# Tuning an antibody against a helical bacterial surface

Our antibody Fv covered a mostly helical surface on a GA module-containing protein from *Staphylococcus aureus*, where small nonpolar side chains lay among charged and polar ones. Every structure and binding effect here was a computer prediction, not a measurement.

Target: GSKFINEDKPQKDAYQAAVQQAKDLINNTGNPTLDKSQVEQLTQEVKTAKDNLHGDQKLARHQQQAVTTVNALPNLNLAHQQALTDAIKAAPTRTQLAPHVHTATELDHALVTLKNSVDHVNVDIVEPT

Starting Fv: VH: EVQLVESGGGLIQPGGSLRLSCAASGLTISDNHMSWVRQAPGKGLEWVSVIFTFGTTKYADSVKGRFTISRDNSKNTLYLQMNSLRAEDTAVYYCARLSDEKTSWGQGTLVTVSS VL: DIQMTQSPSSLSASVGDRVTITCQASQDVRNYLNWYQQKPGKAPKLLIYDIIFLQTGVPSRFSGSGSGTDFTFTISSLQPEDIATYYCQQHDSYPYTFGQGTRLEIK

Backbone model:
């Protein structure tokens, strides 16, 4: 889920390692543990590593920062802002945020060019020949 | 407000040892992956070591076996024990949280290894 | 280890110029790419995190773009206070690594 997928690599690796140690203990037929406290320790390590997964919070935080960035672009109208921020809010992963913000930034830059073209048309129409 | 304050740098002969300290306020050392990063005079930045929240450590190949990162959670302090120092270890050493917007750096402490 | 290669190593530009610095990673670092500004005798200052996001208090003339292995840092209109060395840094996997730096000067 999002708690794992959107987490940073060190916590992901710690969780996967704890799970693998537990699987190895469960599946060990050659030298199985008879020590209850070792089993209980691995159970706690898996729980702790799982509880340290906060990728959903990191996604939400970066989504809000991306929304703020898009809403600060000076040439987007409200419809542009709504469509682009809706895409950001719908993104399931942190890695999808930069492409959406890039799209918004490129549209903002293109709108500068279009607005300048309209201004030149107005000058051409008004100036006497 | 996050503050990271390094101390313990100085002049040492090759083969000597130093322990650097980083006192933290505004963040809890044990809740963050904490790193040491160094910068030789006139050179770029080189990551040295990390201690993860879960206690595991990693080191750059250039310092493995000679440097040890540790922390004292009751003092909210990060340490770098540097043994068998070499001239190429001469650098400003920074305590840092290397992250996203939560990235924080200390002011650095100079270690000079010279005969 | 992931090698980060910056271009150019140094750059001289006039106030008002658009400045572009590039950074190439030896493997995909996804979104985990930061840009720092460092002035002499000071610690690095985070300007941009995760390719595109401006740190609080950083002027809007700074921007970042790119993906995967190829990244660009831009100053849209160079100011005198932007004289510094700039570093990219990946935080996808340890060891975290930095570009060699780009020294920026005013003509």
């Amino acid at each position: 889920g999002s708690k794992f997928i959107n987490e940073d690599k060190p916590q992901k690796d710690a969780y996967q390692a704890a799970v693998q140690q537990a699987k190895d203990l469960i599946n060990n037929t050659g030298n199985p543990t008879l020590d209850k406290s070792q089993v209980e320790q691995l159970t706690q390590e898996v729980k702790t590593a799982k509880d340290n997964l906060h990728g959903d919070q990191k996604l939400a935080r970066h989504q809000q920062q991306a929304v703020t960035t898009v809403n600060a672009l000076p040439n987007l109208n409200l419809a542009h802002q709504q469509a682009l921020t809706d895409a950001i809010k719908a993104a399931p992963t942190r890695t999808q945020l930069a492409p959406h913000v890039h799209t918004a930034t490129e549209l903002d830059h293109a709108l500068v060019t279009l607005k300048n073209s309209v201004d030149h048309v107005n000058v051409d129409i008004v100036e006497p020949t | 407000e996050v503050q990271l304050v390094e101390s313990g740098g100085g002049l040492i002969q090759p083969g000597g040892s130093l322990r650097l300290s980083c006192a933290a306020s505004g963040l809890t050392i044990s809740d963050n992956h904490m790193s040491w990063v160094r910068q030789a005079p006139g050179k770029g930045l080189e990551w040295v070591s990390v201690i993860f929240t879960f206690g595991t450590t990693k080191y750059a190949d250039s310092v493995k076996g000679r440097f040890t990162i540790s922390r004292d959670n009751s003092k909210n302090t990060l340490y770098l024990q540097m043994n068998s120092l070499r001239a190429e270890d001469t650098a400003v050493y920074y305590c840092a949280r290397l992250s996203d917007e939560k990235t924080s750096w200390g002011q650095g402490t100079l270690v000079t290894v010279s005969s | 280890d992931i090698q980060m290669t910056q271009s150019p190593s140094s750059l001289s530009a006039s106030v008002g110029d658009r400045v572009t610095i590039t950074c190439q990673a030896s493997q995909d670092v996804r979104n985990y790419l930061n840009w720092y500004q460092q002035k002499p005798g000071k610690a690095p200052k985070l300007l941009i995190y995760d390719i595109i996001f401006l740190q609080t208090g950083v002027p809007s003339r700074f921007s970042g773009s790119g993906s995967g292995t190829d990244f660009t840092f831009t100053i849209s209109s160079l100011q005198p206070e932007d004289i510094a060395t700039y570093y990219c840094q990946q935080h996808d996997s340890y060891p975290y690594t930095f570009g060699q730096g780009t020294r920026l000067e005013i003509k």

Binder residues are marked HC (heavy chain) or LC (light chain) and numbered sequentially along each; unmarked residues are the target's. Each design was compared with the template, the best so far.

## 1. LC I52D/F53W

LC I52D/F53W scored far below the starting template. In CDR-L2, LC I52 had packed against A98 and V101, and LC F53 against Q65 and A66. No reliable pose emerged; a charge on a nonpolar patch or a bulkier ring could have been responsible.

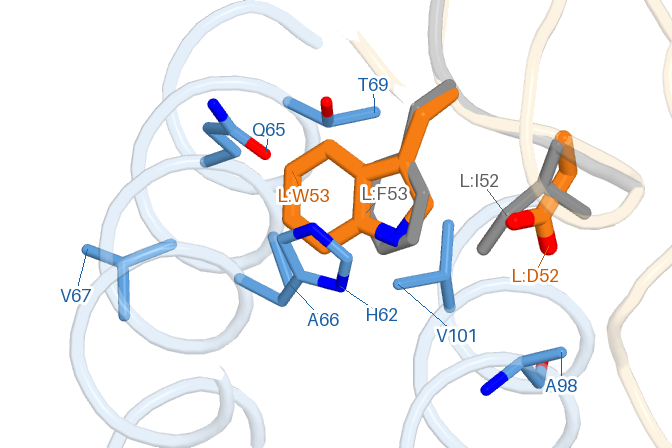
LC I52D/F53W laid onto the earlier pose near Q65, A98 and V101, with old side chains gray, new ones orange and target residues blue. Throughout, dashed lines are the polar contacts of just the one model drawn; the text follows the consensus of the predictions, so the two can differ.

## 2. LC I52L/F53R

LC I52L/F53R was computed to be strongly unfavorable, again without a dependable pose. Leucine kept LC 52 nonpolar, so the arginine replacing the ring beside Q65 was the likelier, though unproven, cause.

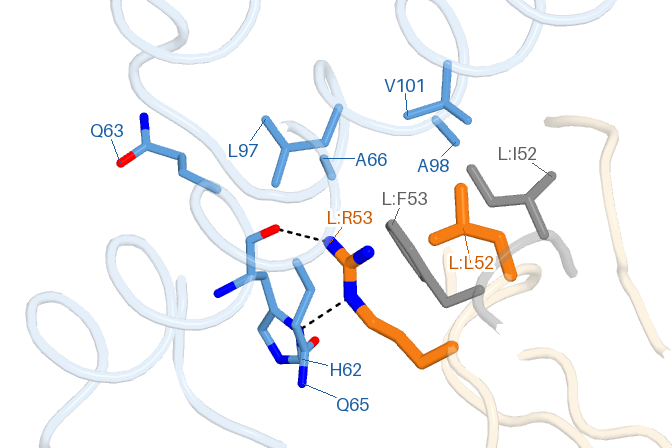
LC I52L/F53R near Q65, A66, A98 and V101.

## 3. LC R30F/F53K

We expected LC R30F/F53K to hurt badly. It removed a like-charge pairing between LC R30 in CDR-L1 and K12, but also the ring against Q65 and A66. The pose was too uncertain to interpret.

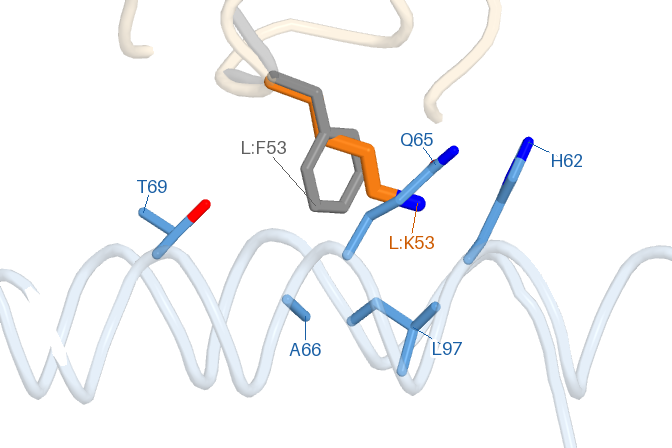
LC F53K laid onto the earlier pose near Q65 and A66.

## 4. HC E101S/LC N31G

HC E101S/LC N31G fell far below the template and gave no trustworthy pose. HC E101 in CDR-H3 had formed a salt bridge with R61 and hydrogen bonds to H62 and Q65, while LC N31 had rested on T95. Both replacements plausibly offered too little reach.

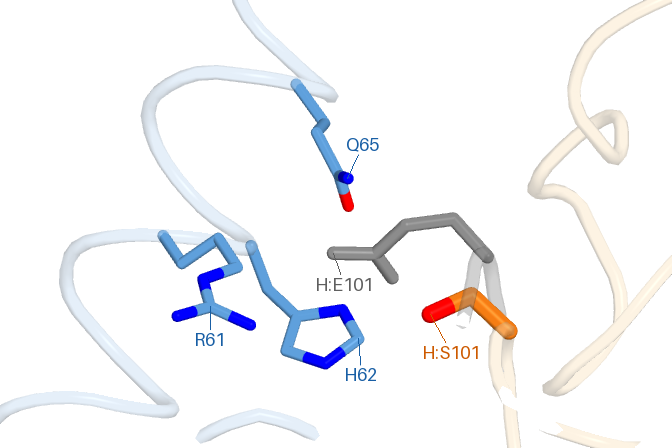
HC E101S near R61, H62 and Q65.

## 5. LC Y49E

The single edit LC Y49E was computed to be unfavorable. This framework tyrosine had hydrogen-bonded to Q65. Glutamate left the pose unresolved, suggesting that a flexible acid could not stand in for the ring and hydroxyl.

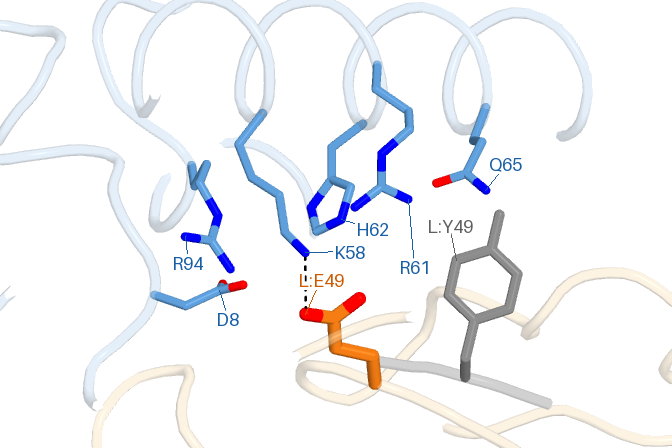
LC Y49E near R61, H62 and Q65.

## 6. HC F54T/LC N31D

HC F54T/LC N31D scored below the template. LC D31 kept T95 and added a salt bridge to R94. But in CDR-H2, where HC F54 had covered P10 and A14, threonine only grazed A14 and A49. HC D100 and HC E101 also lost contacts with H62. The lost packing may have outweighed the new charge pair.

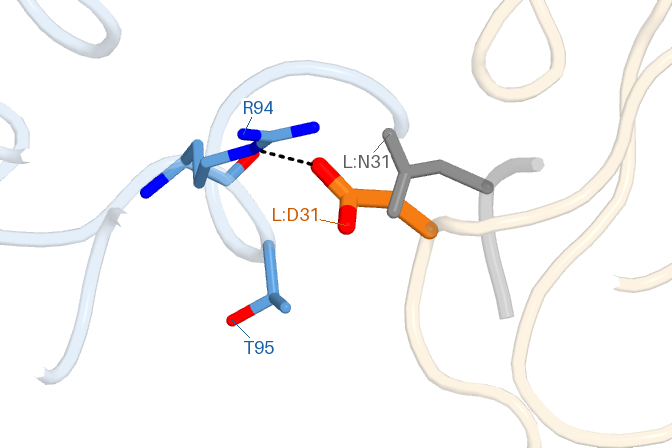
LC N31D beside R94 and T95.

## 7. LC Y96K

LC Y96K was computed to be favorable and became the template. In CDR-L3, the tyrosine had only brushed P10, and the lysine only brushed D13, so direct contact explained little. The pose shifted, however: HC H33 gained A14, HC F52 moved from P10 onto D13 and A14, and HC D100 lost its R61 salt bridge. The benefit may have come from this reseating.

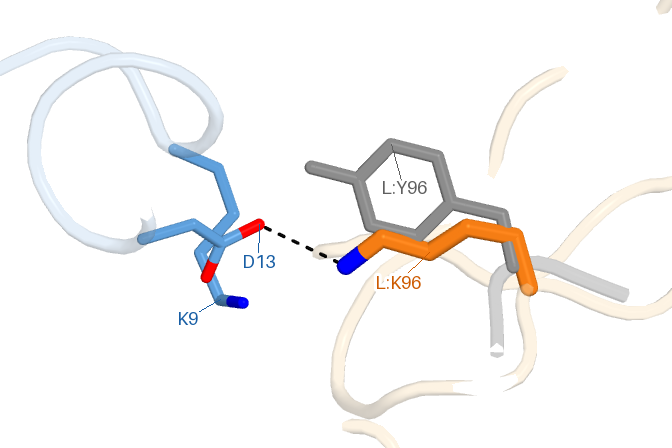
LC Y96K near K9 and D13, with the old binder laid onto the new pose.

## 8. HC F54E/LC F53L

HC F54E/LC F53L was expected to hurt greatly, and no convincing pose remained. HC F54 had by now settled on A14, A18 and E45, and LC F53 on H62, Q65 and L97. Both rings went, and an acid near E45 may have added repulsion.

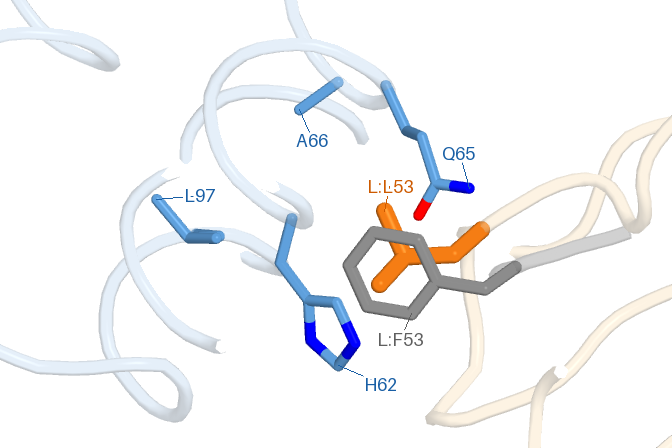
LC F53L near H62, Q65 and L97.

## 9. LC Y32M/Y94T

With LC Y32M/Y94T, the design scored far below the template. LC Y32 had packed on K9 and hydrogen-bonded to K12; LC Y94 had lain against D13. Losing these broad faces probably mattered, but the uncertain pose could not show which mattered more.

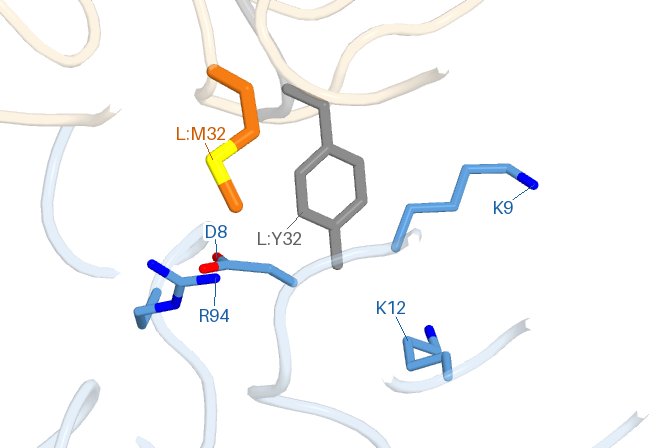
LC Y32M near K9 and K12.

## 10. HC F54Q/LC R30G

HC F54Q/LC R30G was computed to be very unfavorable, with no reliable pose. LC R30 had scarcely reached K9, so suspicion fell on polar glutamine replacing the ring over A14 and A18, although glycine might also have loosened CDR-L1.

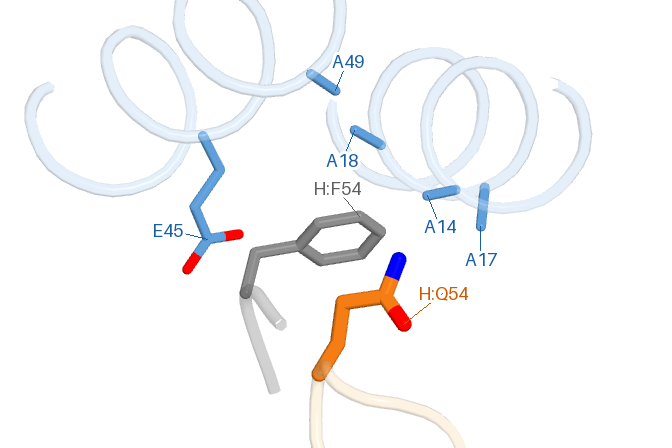
HC F54Q near A14, A18 and E45.

## 11. HC T56I/T103D

HC T56I/T103D scored above the template and replaced it. HC 56 traded a hydrogen bond to Q21 for packing on A17 and Q21, a sensible match for an alanine-rich helix. HC 103 made no stable target contact before or after, yet nearby HC E101 gained D8 packing and a K58 salt bridge. Either edit could have contributed.

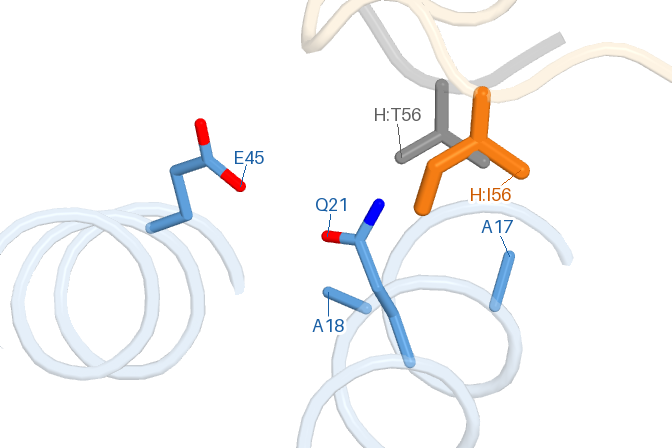
HC T56I near A17 and Q21.

## 12. LC F53I

On its own, LC F53I was expected to hurt severely. Phenylalanine had spanned H62, Q65 and L97, whereas isoleucine retained only H62. Being nonpolar was apparently not enough: the site seemed to need that ring's shape and reach.

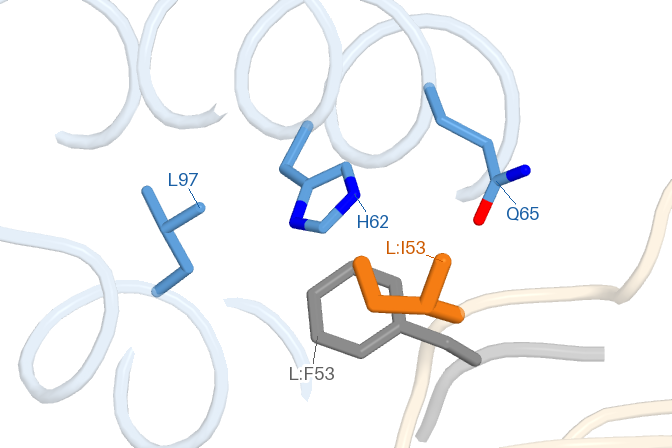
LC F53I near H62, Q65 and L97.

## 13. HC I56V/LC Y49F

HC I56V/LC Y49F came in below the template. The shorter valine kept Q21 but lost A17. Phenylalanine still packed on H62 but lacked the hydroxyl that had bonded to it. New contacts elsewhere, including a hydrogen bond from LC Y94 to D13, apparently did not compensate.

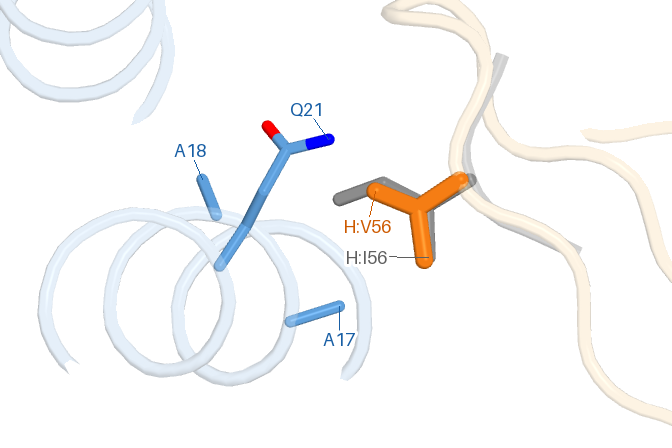
HC I56V near A17 and Q21.

## 14. LC Y49W

LC Y49W was computed to be strongly unfavorable. Tryptophan preserved the packing on H62 but not the hydrogen bond, and HC H33 lost A14. Extra bulk may have disturbed the fit beyond this site.

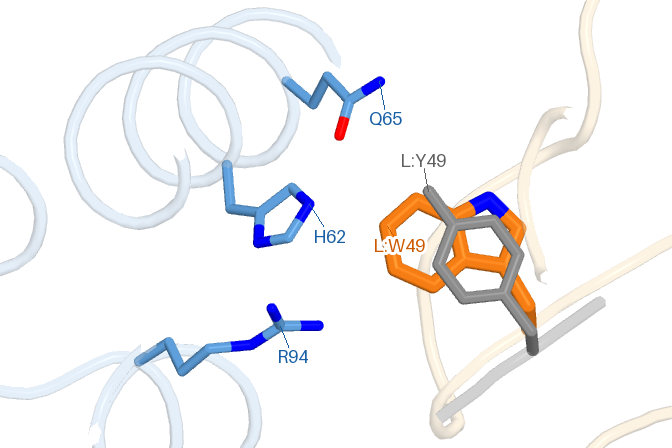
LC Y49W near H62, Q65 and R94.

## 15. HC F52Y/I56L

HC F52Y/I56L was expected to help and became the template. HC Y52 kept A14 and A17 while leaving D13; HC L56 kept A17 while leaving Q21. Both still covered the alanines, but no gained contact explained the improvement, and neither edit was tested alone.

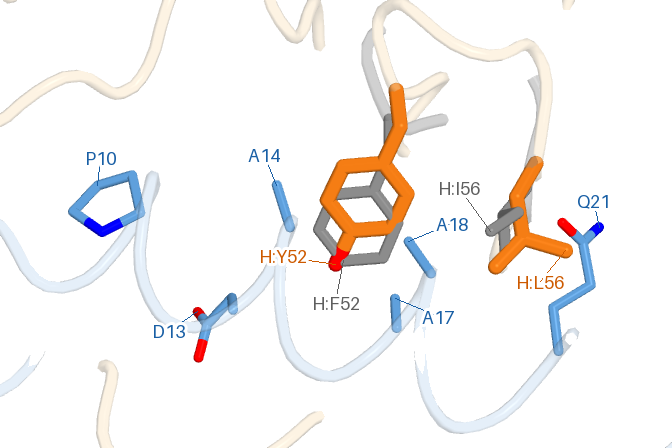
HC F52Y/I56L near D13, A14, A17 and Q21.

## 16. HC E101I/LC N31D

HC E101I/LC N31D scored far below the template. Isoleucine packed on R61 but gave up the salt bridges to K58 and R61. LC D31 again paired with R94, while losing the asparagine's hydrogen bond to the T95 backbone. The pose shifted, pulling HC H33 and HC Y52 off A14. The lost salt bridges were a plausible cause, though not an isolated one.

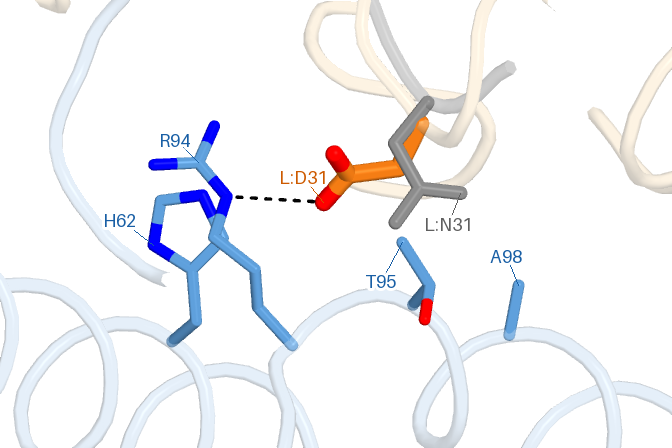
LC N31D near R94 and T95.

## What the target wanted

The best was design 15, carrying HC F52Y/T56L/T103D and LC Y96K. It scored far above the start, with a confidently predicted interface.

Final Fv: VH: EVQLVESGGGLIQPGGSLRLSCAASGLTISDNHMSWVRQAPGKGLEWVSVIYTFGLTKYADSVKGRFTISRDNSKNTLYLQMNSLRAEDTAVYYCARLSDEKDSWGQGTLVTVSS VL: DIQMTQSPSSLSASVGDRVTITCQASQDVRNYLNWYQQKPGKAPKLLIYDIIFLQTGVPSRFSGSGSGTDFTFTISSLQPEDIATYYCQQHDSYPKTFGQGTRLEIK

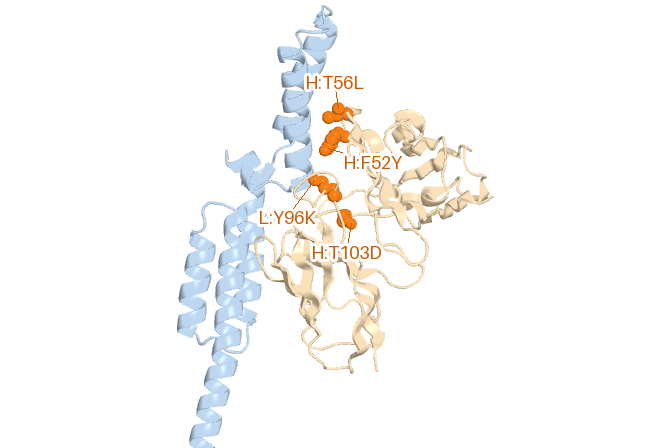
The final complex, with the target pale blue, the binder pale orange and side chains that differ from the start as orange spheres.

The predictions favored aromatic rings at HC 52 and HC 54, with leucine at HC 56, over A14, A17 and A18. They favored lysine at LC 96, perhaps for its effect on the pose. Around H62, the clearest preferences were phenylalanine at LC 53 and a hydrogen-bonding tyrosine at LC 49.

The best model also kept an acid at HC 101 facing K58 and R61, LC D50 paired with R94, nonpolar LC I52 on A98 and V101, and LC Y32 and LC Y94 against K9 and D13. Support for these came from paired edits or contacts alone.

The predictions argued against swapping the contacting rings for smaller or charged side chains, enlarging LC 49, or removing the acid at HC 101. An added salt bridge from LC 31 to R94 rescued neither design that carried it.